# Shaping a minibinder against a VapC toxin

The target is a VapC family toxin from a type II toxin-antitoxin system of Haladaptatus. Its sequence, which may be one domain of the protein, is: MAPDKSRLFDASSLVELIKHGNGAAAAAFSQYTLDHAFYEAGNSFWNDSAAQQLVSREDATDTIDYLDSVREEMIVLSLSDVGATAVFDTAWDEGVTYYDAAYITAAQETNAMLVTEDGGMADHASEAVSVATAEEILKE

The starting design is a minibinder of 89 residues: GRRLRAQVLIDGEEAYVIIKEKRNKWLINVFGFKDEPYNAKEETLEEAVEVVKEALEENNAKILEIKFKSDDEEFKSYVKEALEKFKLQ

Predicted starting complex, target first:
């Protein structure tokens, strides 16, 4: 069942949903994210395999294919969809990176709840948008 | 490429199957099935659909809806016909 309020997932929350298993990643279907989230998430899974040697290349490749399948079920916003200047203003006003500001601004523009595991992003976002972790939305 | 997502019920819970064409292969992902994450790679659509049928049978799954991301009518007709027996009545 779709949530009453749209959600916008950052890379950390997408990674968490995939690692959770048991169909958790379906929570992202038809929900928002940014195009660069998939490079960030892909790098996280690459780091687990190639850099940290925590998982095999085959398992990491399977995970990347799985992530890509989730991406194709999401509403993926570009910088032009969100607005480059709006993102910059958010970054300046909130004292966050341009990358973090992109997620916050996108959540504002779509009137969505920001889903993130990043406490710093969540703290900065909380005055402007509703925030939750992936674990919190899975308990709903 | 040609792609679909099937929403299914397994023991009253929502689950999903994705079949997609990529680089002359067919990829299958399942969400909420007993053997997650399940990634199968098959050479043909027919083989991919057979893998999905086996997964649906093993999980006693019933299809609620199939959403296609393709304009290929032959692809869509084949899949609808092949999976008809799994549709929720």
């Amino acid at each position: 069942m779709a949530p009453d309020k749209s959600r916008l997932f950052d890379a950390s929350s997408l990674v968490e949903l995939i690692k959770h298993g048991n169909g958790a990643a379906a929570a992202a279907f038809s929900q928002y994210t940014l195009d660069h989230a998939f490079y960030e998430a892909g790098n996280s899974f690459w780091n687990d395999s190639a850099a940290q040697q925590l998982v095999s290349r085959e398992d990491a490749t399977d995970t990347i294919d799985y992530l890509d399948s989730v991406r194709e079920e999401m509403i993926v916003l570009s910088l032009s969809d969100v607005g480059a200047t709006a993102v910059f203003d958010t970054a300046w006003d909130e004292g966050v990176t341009y990358y973090d500001a992109a997620y916050i601004t996108a959540a504002q523009e779509t009137n969505a709840m920001l889903v993130t595991e990043d406490g710093g992003m969540a703290d900065h976002a909380s005055e402007a948008v509703s925030v939750a972790t992936a674990e919190e939305i899975l308990k709903e | 490429g040609r792609r679909l997502r099937a929403q299914v019920l397994i023991d009253g819970e929502e689950a999903y199957v994705i079949i997609k064409e990529k680089r002359n292969k067919w990829l299958i992902n399942v969400f909420g099935f007993k053997d997650e994450p399940y990634n199968a790679k098959e050479e043909t659509l027919e083989e991919a659909v057979e893998v999905v049928k086996e997964a649906l049978e093993e999980n006693n799954a019933k299809i609620l809806e199939i959403k296609f991301k393709s304009d290929d009518e032959e692809f869509k007709s084949y899949v609808k016909e092949a999976l008809e027996k799994f549709k929720l009545q």

The site on the target includes an acidic helical surface bearing E58, D62, D65, D68, E72 and E73, with Y66, S69 and V70 among them. Alongside lie A25, A26, F29 and the loop G21, N22, G23.

Every structure and outcome here comes from a prediction model, and no binding has been measured. Each step makes substitutions in the working design, the best binder so far.

## The binder's sheet

What happens with Y16W, V30T and K69M, in binder strands 2, 3 and 5?

Prediction: the score is essentially level, and the starting design stays. Tryptophan rests on target A26 and F29 as tyrosine does, and position 30 still only grazes target Y66. Methionine gives up lysine's bonds to target E72 and E73, which suggests they are dispensable here.

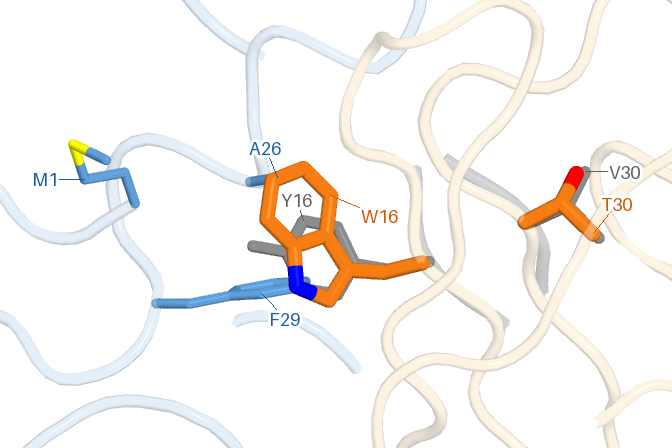
Y16W and V30T, with old side chains gray, new ones orange, and target M1, A26 and F29 blue. Dashes in these pictures mark polar contacts in a single prediction; the text goes by what most predictions agree on, which may be fewer bonds.

How do R3K, K20T and V30F, in the first three strands, fare?

Prediction: a large loss, with no reliable placement of the binder. In the working design, R3 pairs with target E72 and E73, and K20 with target D68 and E72. Threonine cannot form salt bridges, a plausible cause, though the other substitutions may contribute.

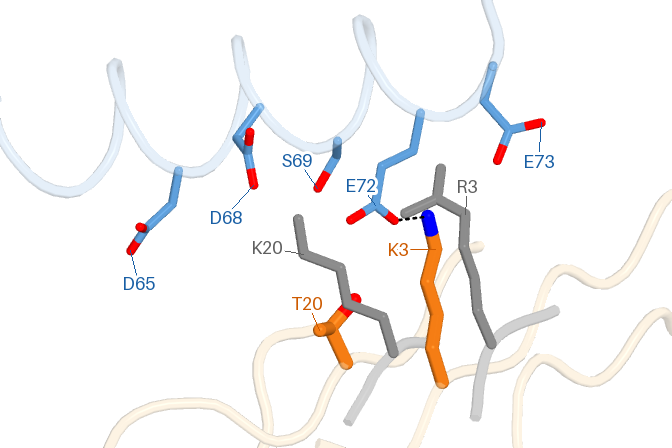
R3K and K20T with target D65, D68, S69, E72 and E73.

What about R3G, E14R and F31L in the same strands?

Prediction: modelled affinity falls sharply, and the binder's position becomes uncertain. Glycine removes the charge of R3, while E14R alters a residue bonded to the backbone of target M1. Leucine may cover too little of the patch that F31 occupies, including target A25, F29, Y66 and V70.

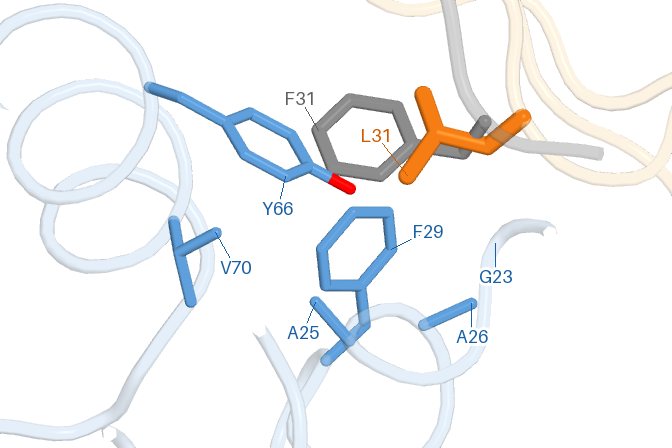
F31L with target G23, A25, A26, F29, Y66 and V70.

Suppose we pair Y16S in strand 2 with K41Q in strand 4?

Prediction: far inferior by the score, without a dependable binding arrangement. Binder K41 only brushes target D62 and D65, whereas Y16 lies against target A26 and F29. Losing that ring seems the likelier cause, but it is not tested alone.

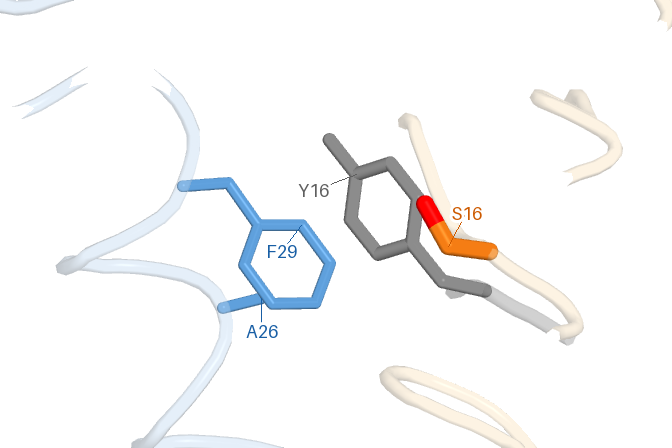
Y16S beside target A26 and F29.

What follows from G1H, at the binder's N terminus, and N29H in strand 3?

Prediction: a large gain, and both enter the working design. Histidine 29 keeps asparagine's contact with target Y66 and hydrogen bond to target S69, and adds packing against target D65 and S69. The backbone of binder V30 also gains a hydrogen bond to target Y66. Position 1 makes no lasting contact either way, so the broader polar ring at 29 is the probable source.

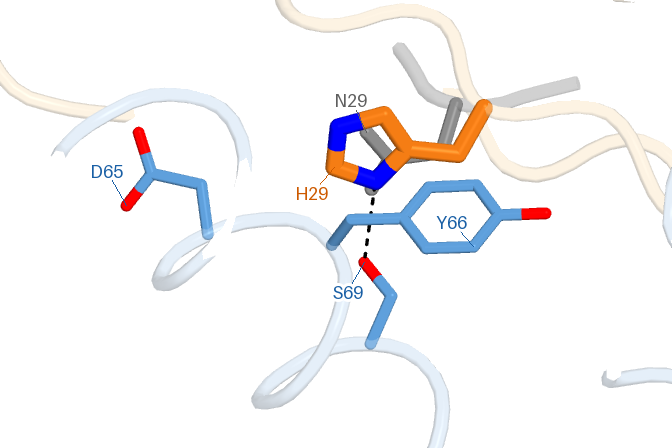
N29H with target D65, Y66 and S69.

Where do R3Y in strand 1, V30T in strand 3 and E74D in helix 2 take us?

Prediction: the modelled interface improves, and all three are carried forward. Tyrosine trades arginine's salt bridges for packing against target E72 and E73, with hydrogen bonds to E73 and the backbone of target S69. Binder T30 keeps the backbone bond to target Y66, and D74 has no steady partner. The contacts point toward tyrosine, though they cannot assign the credit.

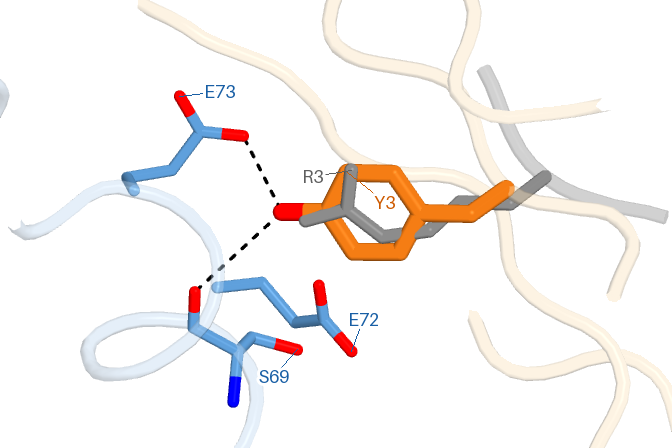
R3Y with target S69, E72 and E73.

How does this design respond to F31L in strand 3 and K69S in strand 5?

Prediction: expected affinity falls steeply, and no convincing complex forms. Binder F31 spans target G23, A25, A26, F29, Y66 and V70, while K69 pairs with target E72. Both variants containing F31L lose their footing, which suggests that the broad ring matters, although neither isolates it.

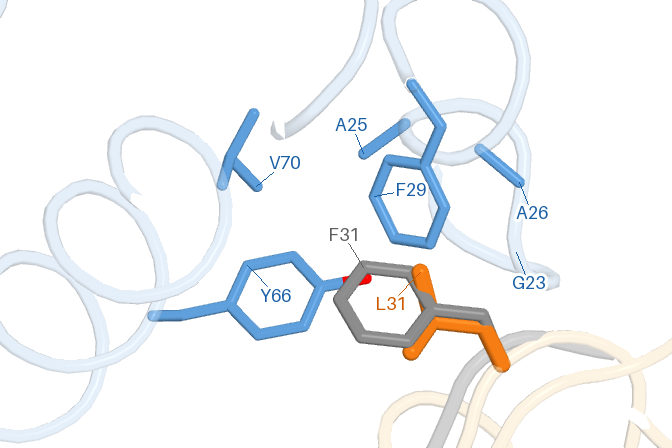
F31L amid target G23, A25, A26, F29, Y66 and V70.

## The target's loop and acidic helix

What do you expect from R5N in strand 1 and Y38E in a binder loop?

Prediction: modelled affinity rises, and the working design takes both. Tyrosine 38 has no stable contact, but glutamate reaches target G21 and hydrogen-bonds to target Y66 and the backbone of N22 and G23. A carboxylate suits backbone NH groups and a hydroxyl, which may explain an acid's success on an acidic target. Binder N5 replaces arginine's salt bridge to target E73 with a hydrogen bond and lets go of target F29.

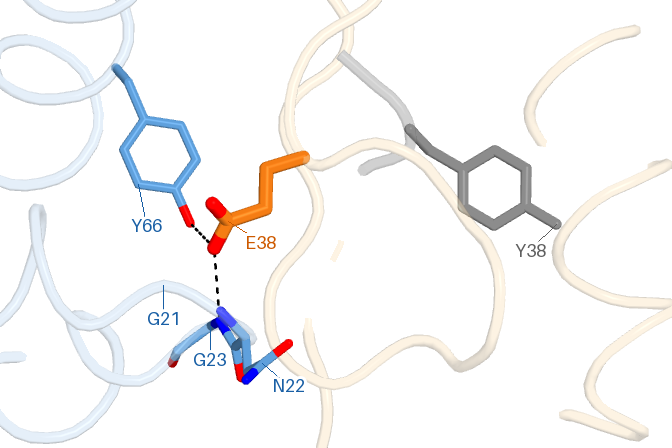
Y38E with target G21, N22, G23 and Y66, the old binder laid onto the new pose.

And if we try L27D in strand 3 with K69H in strand 5?

Prediction: the modelled interface deteriorates badly. Leucine rests against target D65, and aspartate puts a negative charge beside that acid, so repulsion is a likely cause. Histidine swaps the salt bridge to target E72 for a hydrogen bond and packing. Binder R23 and K41 also lose bridges to target D65 and E58, respectively.

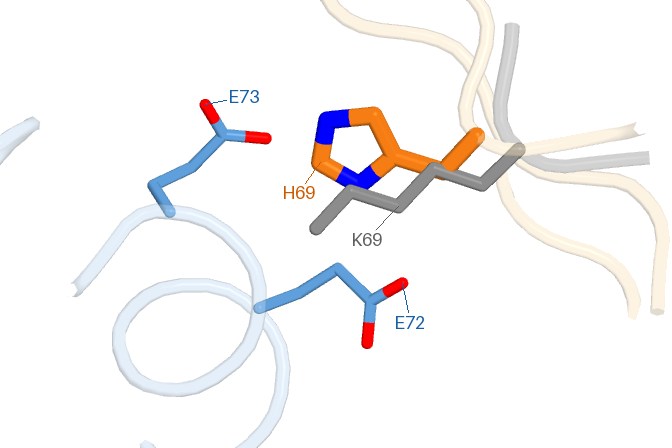
K69H beside target E72 and E73.

What comes of H29Y and K69D in the sheet, together with E38Q in the loop?

Prediction: a large loss. Tyrosine lacks histidine's hydrogen bond to target S69. Glutamine holds only target N22, dropping G21, G23 and Y66, perhaps because an amide accepts hydrogen bonds less well than a carboxylate. Aspartate 69 turns attraction to target E72 into a meeting of like charges. Any of these could contribute.

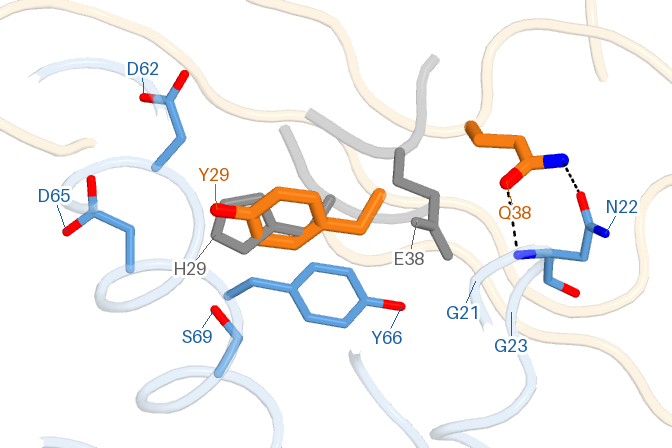
H29Y and E38Q with target G21, N22, G23, D65, Y66 and S69.

How about K22L in strand 2 and E38N in the loop?

Prediction: far inferior by the score, and the binder cannot be placed with confidence. Leucine cannot keep lysine's salt bridge to target D68. Asparagine is neutral and shorter than glutamate, so it may fail to reach the target loop.

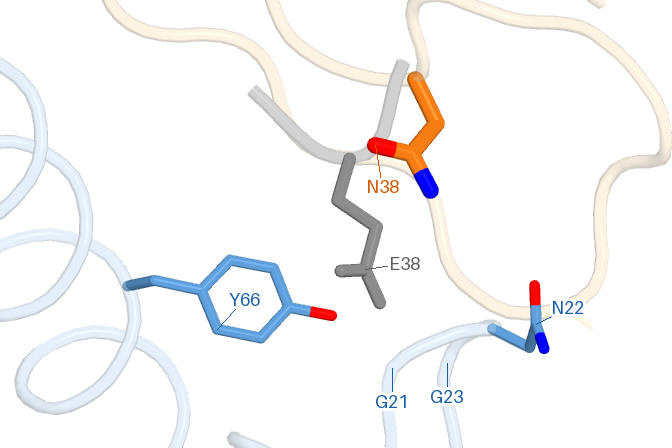
E38N with target G21, N22, G23 and Y66, the variant laid onto the earlier design's pose.

What is the effect of K20R, H29S and K69Y, in strands 2, 3 and 5?

Prediction: computed affinity falls a long way. Arginine keeps the bonds to target D68 and S69 but not to the backbone of D65. Serine retains only target Y66 among histidine's partners, and tyrosine shifts from target E72 to E73. Binder E38 also loses its bond to target Y66. Thinner packing at position 29 is one plausible explanation.

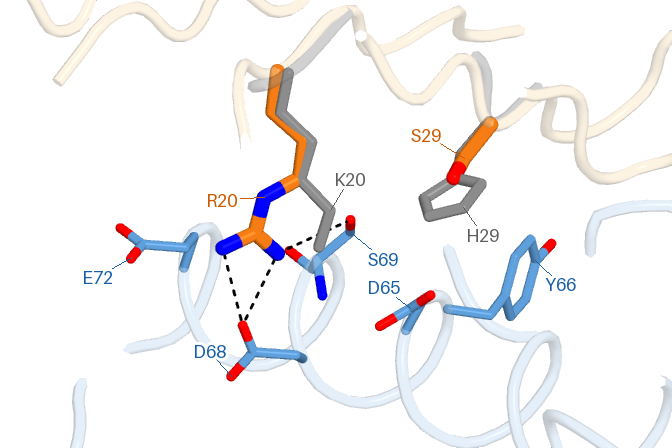
K20R and H29S with target D65, Y66, D68, S69 and E72.

What if N5G and K69G in the sheet accompany R23K in a loop?

Prediction: a heavy loss. The glycines give up side-chain bonds to target E73 and E72, and may also loosen their strands. Lysine 23 keeps arginine's charge but not its salt bridge to target D65, perhaps for lack of reach.

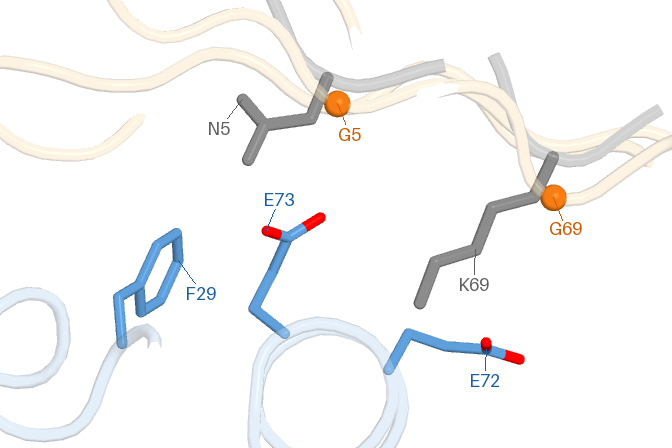
N5G and K69G with target F29, E72 and E73.

Where do K20D and H29Y, in strands 2 and 3, leave the design?

Prediction: inferior by the score. Aspartate still bonds to target S69, but loses lysine's links to target D65 and D68. Tyrosine again lacks the hydrogen bond to target S69, binder T30 loses its bond to target Y66, and binder F31 slips off target A25 and V70. The larger ring may be disturbing its neighbours.

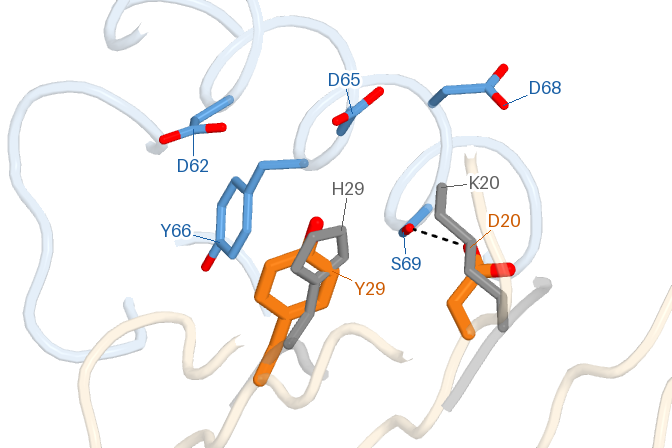
H29Y and K20D with target D62, D65, Y66, D68 and S69.

## Around target F29 and Y66

How do Y16Q in strand 2, G32S in a loop and K41Y in strand 4 compare?

Prediction: the modelled interface deteriorates. Glutamine keeps target F29 but loses A26, and serine, like glycine, merely skims target N22 and G23. Tyrosine 41 forfeits salt bridges to target E58 and D62 without finding another partner. Both the lost packing and the lost charge may count.

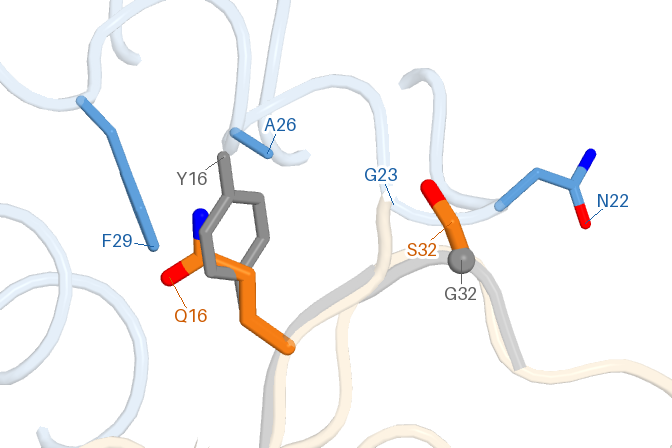
Y16Q and G32S with target N22, G23, A26 and F29.

What happens when charges are reversed by K20E in strand 2 and E38R in the loop?

Prediction: modelled affinity falls sharply. Glutamate 20 faces the like charges of target D68 and E72. Arginine 38 touches target Y66 but makes none of glutamate's hydrogen bonds. The binder's net charge is unchanged, so the placement of each charge appears to be what matters.

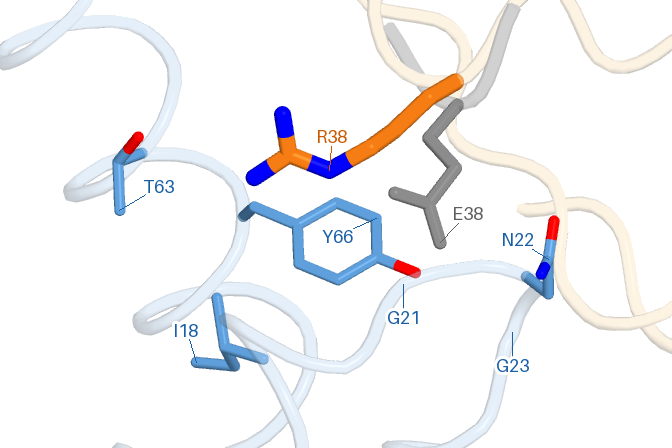
E38R with target G21, N22, G23 and Y66.

What do H29Y and F31W in strand 3 do alongside E38N in the loop?

Prediction: a large loss. Tryptophan adds a hydrogen bond to target Y66 but leaves A25 and V70, and asparagine makes no lasting contact. As in every H29Y variant, the bonds from position 29 to target S69 and from binder T30 to target Y66 disappear, suggesting that tyrosine fits poorly here.

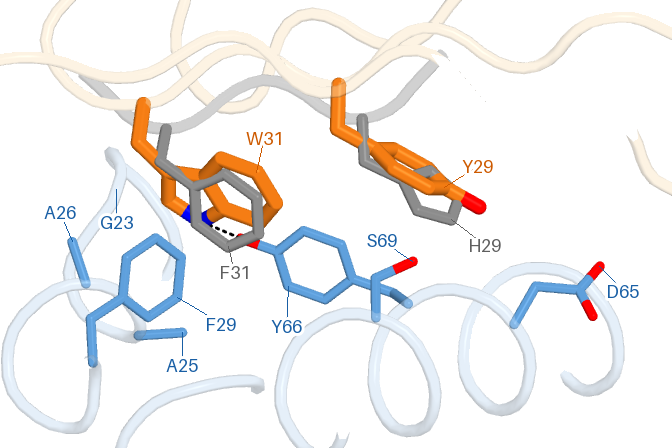
F31W and H29Y with target A25, A26, F29, Y66 and S69.

And what of N5V in strand 1, F31Y in strand 3 and E38F in the loop?

Prediction: far inferior by the score. Tyrosine preserves most of phenylalanine's packing and bonds to the backbone of target Y66. Valine still touches target E73, and phenylalanine 38 touches target Y66, but neither side chain can hydrogen-bond. Those missing bonds seem the likelier cause, leaving the effect of F31Y itself unsettled.

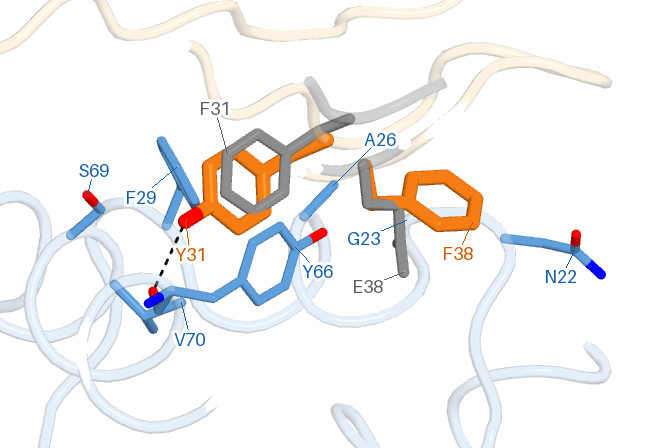
F31Y and E38F with target N22, G23, A26, F29, Y66 and V70.

## The whole interface

The best design overall is the working design that emerges from the R5N and Y38E step, which also carries G1H, R3Y, N29H, V30T and E74D. It is far superior to the start by the score, and its interface is predicted with confidence.

Its sequence is: HRYLNAQVLIDGEEAYVIIKEKRNKWLIHTFGFKDEPENAKEETLEEAVEVVKEALEENNAKILEIKFKSDDEDFKSYVKEALEKFKLQ

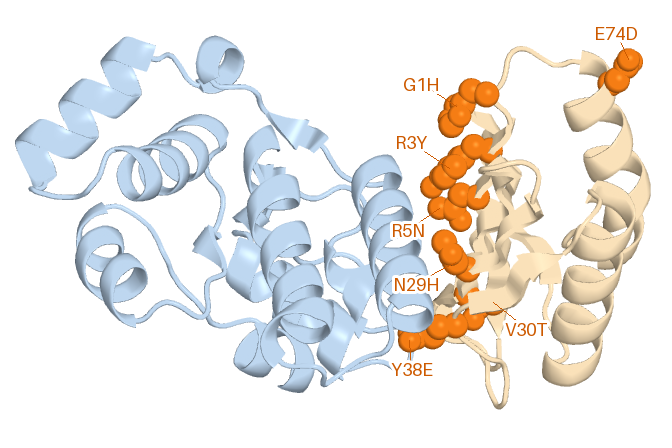
The final complex, with the target pale blue, the binder pale orange and side chains that differ from the start as orange spheres.

The predictions favor a binder that combines close packing, well-placed charges and hydrogen bonds, though each preference is inferred from substitutions made in groups. At the centre, they favor phenylalanine at binder position 31, over target A25, A26, F29, Y66 and V70, with an aromatic ring at 16 beside it. Histidine suits position 29, where it packs against the target helix and bonds to S69.

Along the acidic helix, they favor positive side chains: binder K20 and K22 for target D68, R23 for target D65, and K41 for target E58 and D62. Near target E72 and E73, the neutral hydrogen-bonding side chains of binder Y3 and N5 serve well. Binder K69 pairs with target E72, although methionine is tolerated there in the starting design. For the target's G21 to G23 loop, the favored partner is glutamate at binder position 38.

The predictions argue against acids at binder positions 20, 27 and 69, smaller side chains at 16, 29 and 31, tyrosine at 29, glycine in the contacting strands, and every tested replacement for E38.